The surface our binder covers is mostly helical, with a short loop and a stretch of strand alongside, and it mixes acidic side chains with exposed hydrophobic ones. It belongs to a bacterial muconolactone isomerase domain-containing protein.

Here is the target, which may be one domain of that protein: MVDIRLPEILTEEFLATIPKQRSVITKLMEEKTIINYSLALDRSKLWTIIRAESESDVFDVLSEFPLIGWMRFDIYELAFNENVFRKMGYMSLN

And here is our starting nanobody, 125 residues long: QVQLVESGGGSVQAGGSLRLSCAASGTVSSIKVMGWFRQAPGKEREGVAALIKKTGRTYYADSVKGRFTVSLDNAKNTVYLQMNSLKPEDTALYYCAAVDMRRNPILEPESYDYWGQGTQVTVSA

Co-folded model of the target and the binder:
Amino acid sequence: MVDIRLPEILTEEFLATIPKQRSVITKLMEEKTIINYSLALDRSKLWTIIRAESESDVFDVLSEFPLIGWMRFDIYELAFNENVFRKMGYMSLN
Amino acid sequence: QVQLVESGGGSVQAGGSLRLSCAASGTVSSIKVMGWFRQAPGKEREGVAALIKKTGRTYYADSVKGRFTVSLDNAKNTVYLQMNSLKPEDTALYYCAAVDMRRNPILEPESYDYWGQGTQVTVSA
């Protein structure tokens, strides 16, 4: 799991880059490289779960994010990940 | 380890141009991000421009956007900073920086592990 902190002040360039970020995330989720992509309600934090064989591979996936240059993040290796999609059908993620 | 050597600094008049070079040597295959920083006398080191090697994506400080361009020659492991429309406020010691695994915003100095010794840029009015 990657814990991502977003800037306190979002510049015009940051906001203009969001559509490209969403396009890259959609592609990575279709490829099942990213399993989860969640944004805090106050938009201060973003969480994502990345399928990778190493920490270096995690950095390579993160480097594809158009917004990565403004992000501060920490990486946590997970023992497991469960979600509710099997109970509620497929949920749309932002 | 990684060594970074800057070159191309000098003196120019306002409105002029300079091109800085930073040649990386050593274990350069592990480097994922390279960037340019500057420090004026009495001020803190600030991010100028940076580039992600894998994607070619670039990031610029607002103060230089539209005037400066960062680029990479992968074959030479050399990052460049093209500085156009230079202003006296651009006068500073310019540093090249690199890192293999970044955890902080790309224009923050604490994101970087390897640093060059710097090259002086002086812009006269």

Every structure and outcome we discuss is computed, not measured. Numbering runs sequentially along each chain, without an antibody scheme. Each candidate adds mutations to the baseline, meaning the best binder so far.

## Candidate 1

We begin with K to T at position 32 and P to F at position 105. Predicted affinity: severely compromised. In the baseline, K32 in CDR1 hydrogen-bonds to target S56 and forms a salt bridge with D60, while P105 in CDR3 rests against target W70, M71 and R72. The candidate cannot be placed reliably, and either mutation could be responsible.

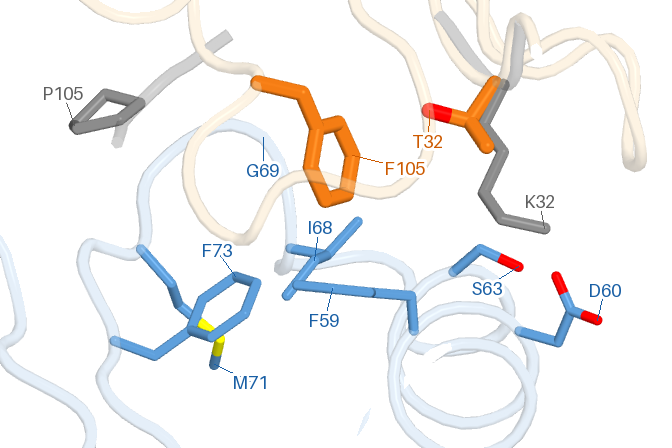
K to T at position 32 and P to F at position 105 are overlaid on the baseline pose near target F59, D60 and M71, with old side chains gray, new ones orange and target residues blue. Only one of the repeated predictions is pictured each time, with dashes for its possible hydrogen bonds; the text follows the consensus of the predictions, so the two can differ.

## Candidate 2

If we change Y to K at position 59, M to Y at position 101 and R to H at position 102, binding is expected to suffer badly. The binder's Y59 normally lies against target G69 and W70, and its R102 hydrogen-bonds to the backbone of target I68. Losing these contacts may matter, but we have no dependable structure to check.

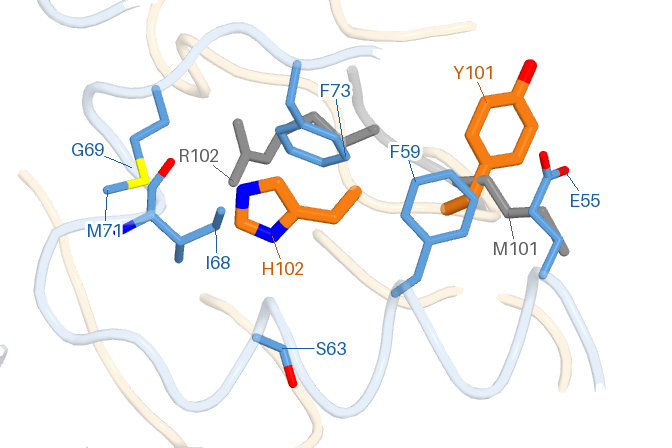
M to Y at position 101 and R to H at position 102, overlaid on the baseline pose near target E55, F59 and I68.

## Candidate 3

In silico, with Y to F at position 59, R to E at position 102 and I to V at position 106, affinity falls far below the baseline. Phenylalanine lacks the hydroxyl that bonds to the target backbone at P66 and G69, and glutamate brings negative charge toward an acidic helix. Both are only suspects, since the binding geometry is uncertain.

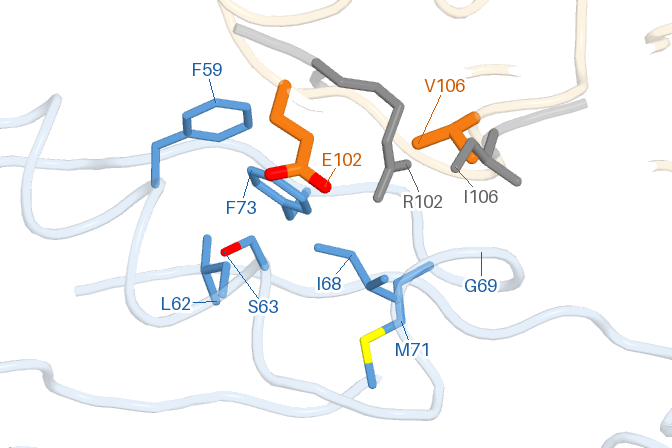
R to E at position 102 and I to V at position 106, with target F59, I68 and G69.

## Candidate 4

When we introduce R to K at position 102, R to L at position 103 and I to T at position 106, predicted binding drops steeply. The original residues hydrogen-bond to the target backbone at I68, F73 and G69, respectively. The last two use their own main chain, so altered loop shape might contribute, though no trustworthy complex emerges.

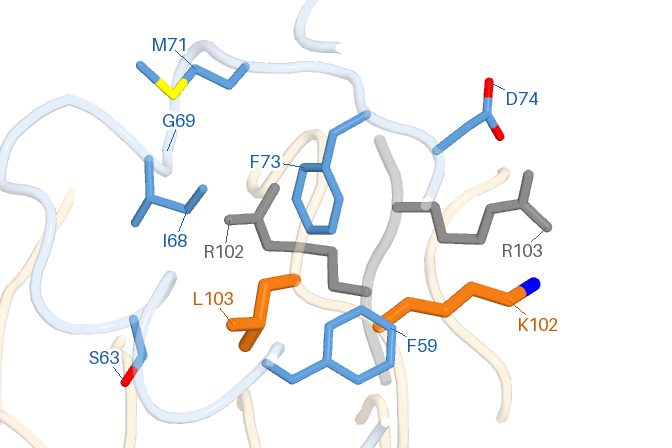
R to K at position 102 and R to L at position 103, overlaid on the baseline pose near target F59, I68 and F73.

## Candidate 5

Our model suggests that R to L at position 57 enhances recognition of the target. This CDR2 arginine lies against target P66, but also near the positive K20. Leucine only grazes target residues 63 to 66, and the binder's T55 gains a hydrogen bond to the backbone of target S63. Relief from charge repulsion is a plausible explanation. This becomes our baseline.

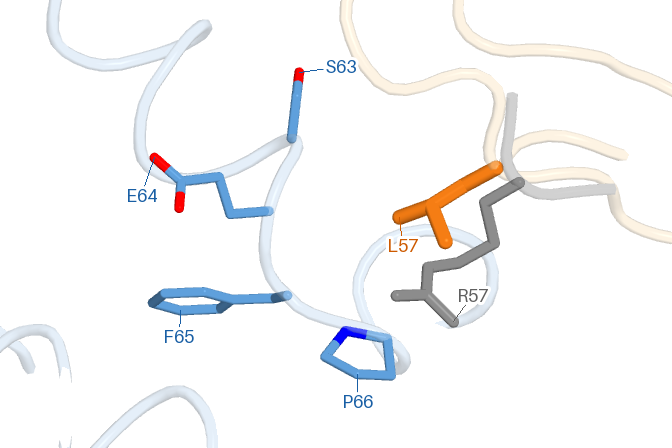
R to L at position 57, with target S63, E64, F65 and P66.

## Candidate 6

Next come V to I at position 33 and M to F at position 101. Predicted affinity: greatly reduced. Both original residues touch target F59, and the methionine also meets E55 and S56. Bulkier replacements may crowd that helix, but without a reliable placement this remains a guess.

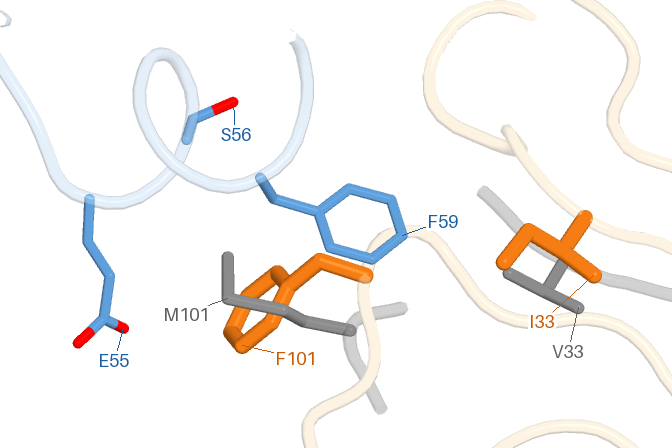
V to I at position 33 and M to F at position 101, with target E55, S56 and F59.

## Candidate 7

If we change K to R at position 54, R to F at position 102 and R to Y at position 103, binding is expected to improve greatly. The binder's R54 trades a salt bridge with target D60 for one with E64, and bonds to the D60 backbone. Its F102 gives up hydrogen bonds to the target backbone but adds F73 to its contacts with target F59 and I68.

The binder's Y103 keeps the main-chain bond to target F73, now packs against that residue too, and replaces a salt bridge to E55 with a hydrogen bond. Aromatic rings seem to suit this hydrophobic patch, though we cannot credit any one mutation. All three carry forward.

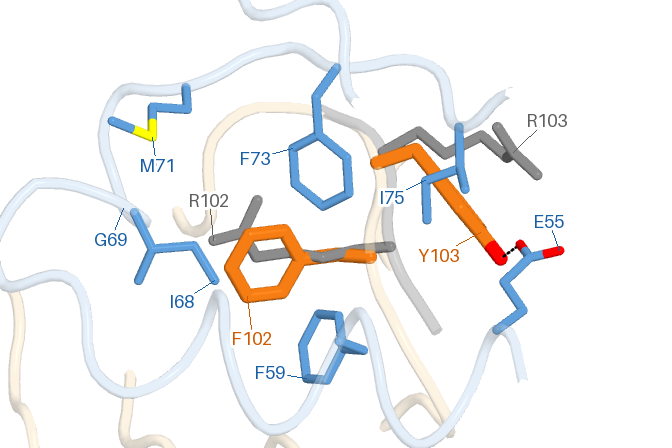
R to F at position 102 and R to Y at position 103, with target E55, F59, I68 and F73.

## Candidate 8

In silico, with K to R at position 53, Y to R at position 103 and P to Y at position 105, affinity declines from the baseline. Position 53 makes no lasting contact either way, and R103 regains its salt bridge to target E55. But Y105 loses target M71, and the binder's I106 loses its main-chain bond to target G69, so the loop may fit less well.

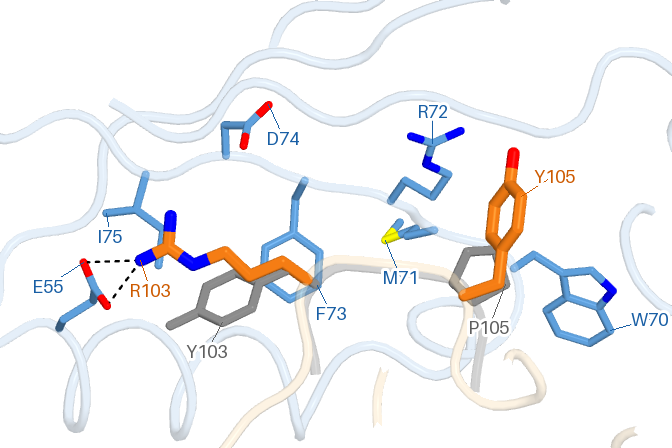
Y to R at position 103 and P to Y at position 105, with target E55, W70 and R72.

## Candidate 9

When we introduce Y to R at position 103, N to H at position 104 and P to Y at position 105, predicted binding weakens. Positions 103 and 104 keep their hydrogen bonds to target F73 and R72 but stop packing against them. The binder's E108 also loses its salt bridge to R72, which suggests a looser hold on the target strand.

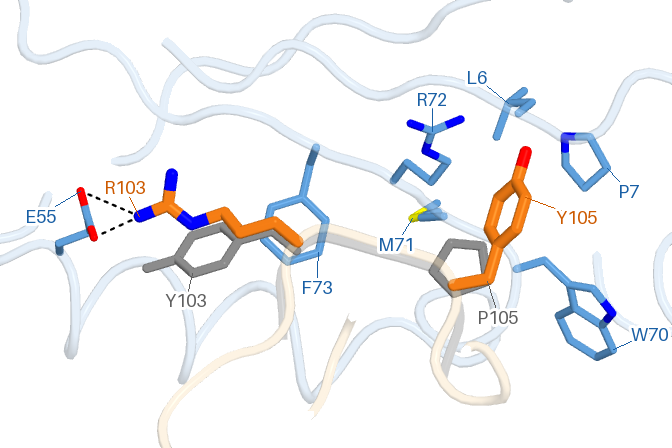
Y to R at position 103 and P to Y at position 105, with target E55, R72 and F73.

## Candidate 10

Our model suggests that K to R at position 32, with F to W at position 102, enhances recognition. R32 keeps lysine's contacts and adds both packing and a backbone hydrogen bond at target S56, as arginine's broad, donor-rich tip allows. W102 covers target F59 and I68, though it gives up F73. Both mutations join the baseline.

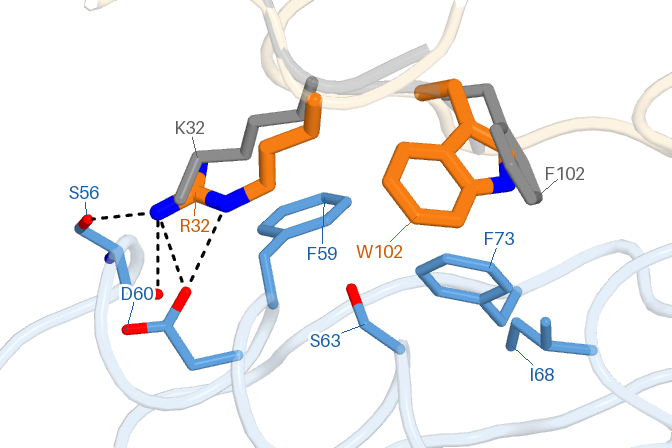
K to R at position 32 and F to W at position 102, with target S56, F59, D60 and I68.

## Candidate 11

Now take Y to F at position 103, I to E at position 106 and E to D at position 110. Predicted affinity: sharply lower. We remove the hydroxyl that bonds to target E55 and put a charge where isoleucine meets target G69, while E110 only brushes target R72 to begin with. No convincing complex emerges to separate these effects.

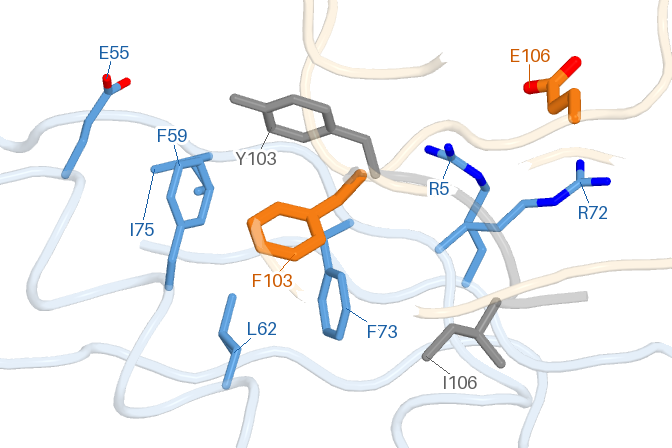
Y to F at position 103 and I to E at position 106, with target E55, F59 and F73.

## Candidate 12

If we change R to S at position 32 and Y to E at position 103, binding is expected to be much weaker. Serine, probably too short, keeps none of arginine's contacts with target S56, F59 and D60. E103 retains the main-chain bond to target F73, but loses E55 and sits near the target's like-charged D74.

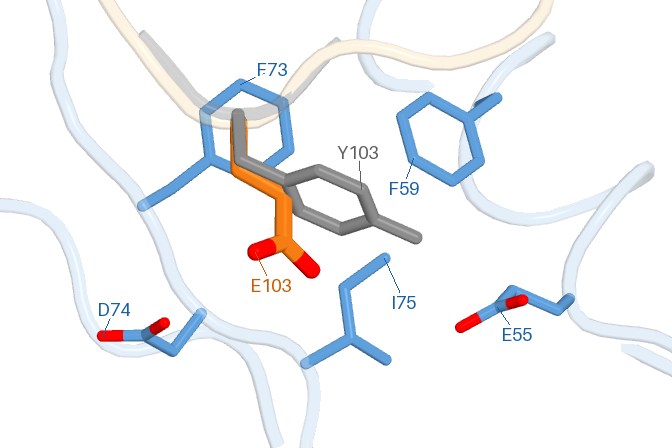
Y to E at position 103, with target E55, F73 and D74.

## Candidate 13

In silico, with D to L at position 100 and N to F at position 104, affinity ends up far below the baseline. F104 still touches target R72 but cannot replace asparagine's hydrogen bond, and the salt bridge from the binder's E108 goes too. R72 appears to prefer polar partners, although position 100, which hardly meets the target, could matter through loop shape.

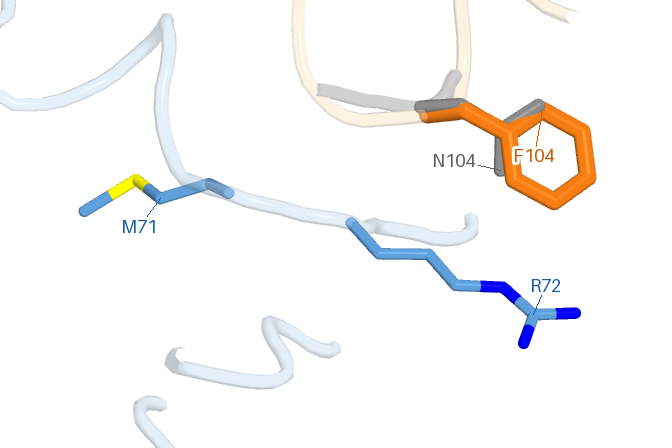
N to F at position 104, with target M71 and R72.

## Candidate 14

When we introduce W to F at position 102 alone, predicted binding declines sharply. The smaller ring keeps target I68 but loses F59, and the binder's I52, L57 and M101 each lose a contact. So tryptophan matters in this baseline, perhaps because it helps seat the surrounding loops.

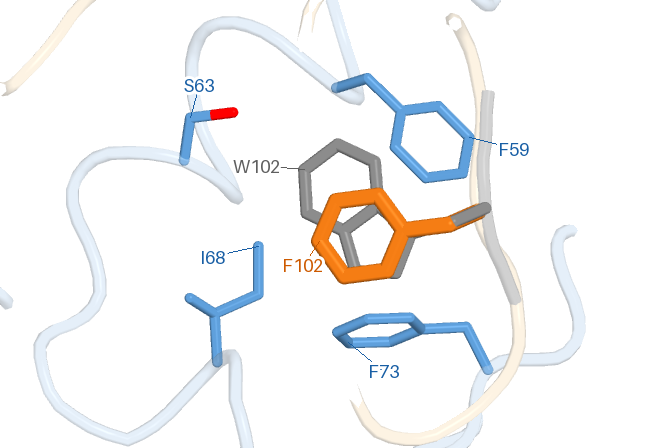
W to F at position 102, with target F59, I68 and F73.

## Candidate 15

Our model suggests that L to V at position 57, Y to D at position 59 and M to I at position 101 strongly hinder recognition. The binder's D59 loses tyrosine's contacts with target P66, G69 and W70, and faces the negative E13. V57 merely skims target P66, and I101 keeps only target F59. Lost packing and repulsion may both contribute.

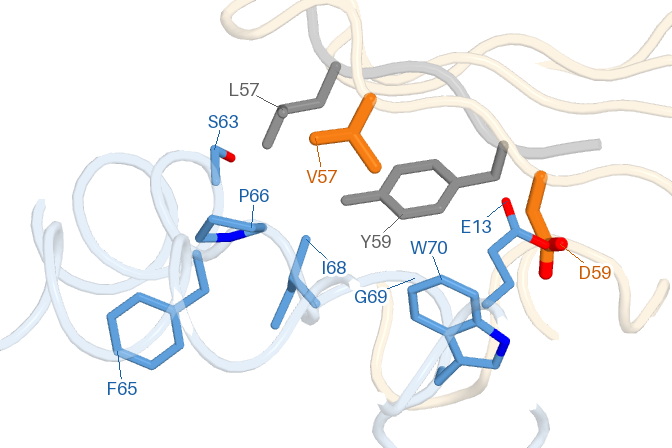
L to V at position 57 and Y to D at position 59, with target E13, P66 and W70.

## Candidate 16

Consider R to K at position 32 by itself. Predicted affinity: reduced. Lysine preserves the salt bridge to target D60 and the side-chain hydrogen bond to S56, but misses the S56 backbone. The binder's W102 also loses target I68. Arginine seems to offer something beyond its charge.

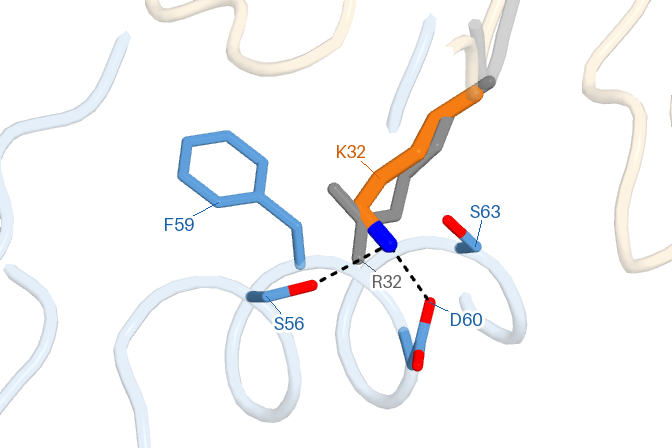
R to K at position 32, with target S56, F59 and D60.

## Candidate 17

If we change R to Y at position 32 and P to G at position 105, binding is expected to deteriorate severely. Tyrosine cannot form the salt bridge to target D60, and glycine removes the rigid ring that meets target W70, M71 and R72. This is chemical reasoning only, as the candidate has no reliable placement.

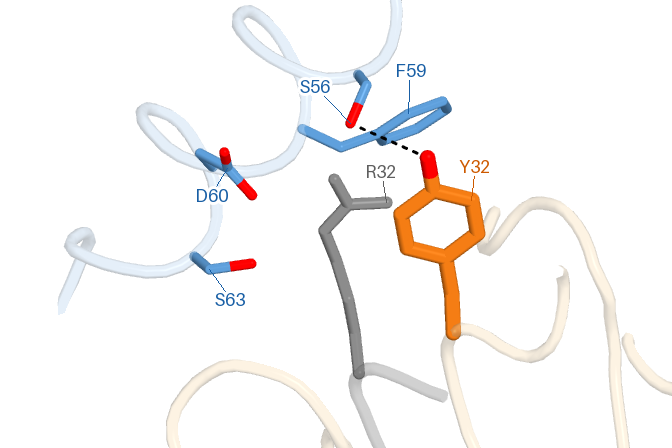
R to Y at position 32, with target S56, F59 and D60.

## Candidate 18

In silico, D to N at position 100 leaves affinity on par with the baseline. Both residues make only glancing contact with target F59, so the charge appears dispensable. The baseline keeps D100.

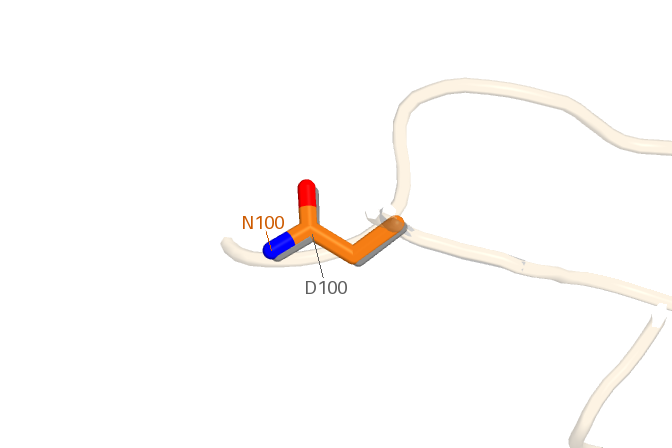
D to N at position 100, with no target residue near enough to draw.

## Candidate 19

When we introduce W to F at position 102, Y to R at position 103 and P to Y at position 105, predicted binding declines. R103 pairs with target E55 but leaves F59, and the binder's R32 loses its hydrogen bonds to target S56. Here F102 reaches target F59, I68 and F73, which may be why the decline is smaller than with that mutation alone.

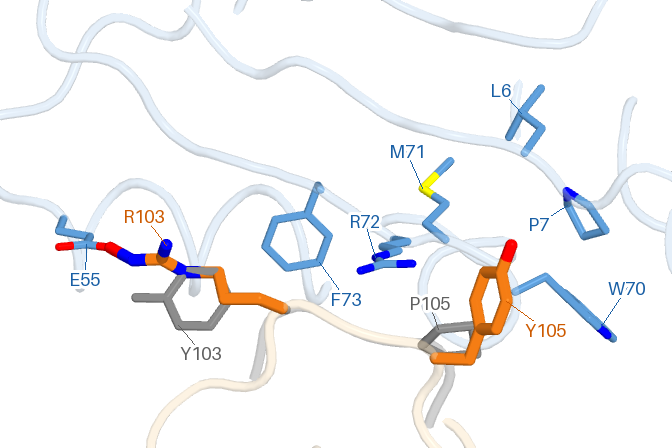
Y to R at position 103 and P to Y at position 105, with target E55, W70 and F73.

## What this target wants

Our best design is candidate 10, which is predicted to bind far better than the start, with a confidently modelled interface. Its new residues are R32, R54, L57, W102 and Y103.

Here is its sequence: QVQLVESGGGSVQAGGSLRLSCAASGTVSSIRVMGWFRQAPGKEREGVAALIKRTGLTYYADSVKGRFTVSLDNAKNTVYLQMNSLKPEDTALYYCAAVDMWYNPILEPESYDYWGQGTQVTVSA

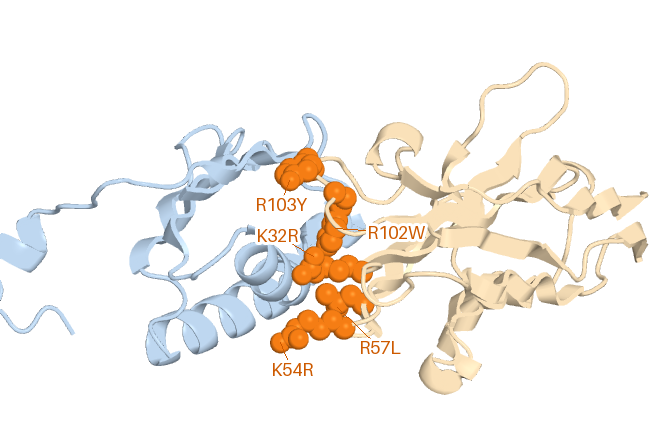
The whole final complex, with the target pale blue, the binder pale orange and the side chains that differ from the start as orange spheres.

So what do the predictions favor? Single mutations give the clearest answers. They favor arginine over lysine at binder position 32, engaging target S56 and D60, and tryptophan over phenylalanine at 102, spanning target F59 and I68. At 57, near the target's K20 and P66, they favor neutral leucine over arginine.

The rest comes from combined mutations, so we hold it more loosely. The predictions favor binder tyrosines at 59 and 103, where a ring can pack while its hydroxyl bonds to the target's P66 backbone or E55, respectively. They also favor the binder's R54 beside target D60, flexible M101 along the helix, compact P105 against target W70 and M71, I106 at target G69, and polar N104 and acidic E108 around target R72.

They lean against a short or uncharged residue at binder position 32, and against acids at 59 and 103, near target E13 and D74. And they give us no reason to chase a salt bridge for its own sake: arginine at 103 pairs with target E55, yet every candidate that restores it, always alongside tyrosine at 105, is predicted to bind less well than its baseline.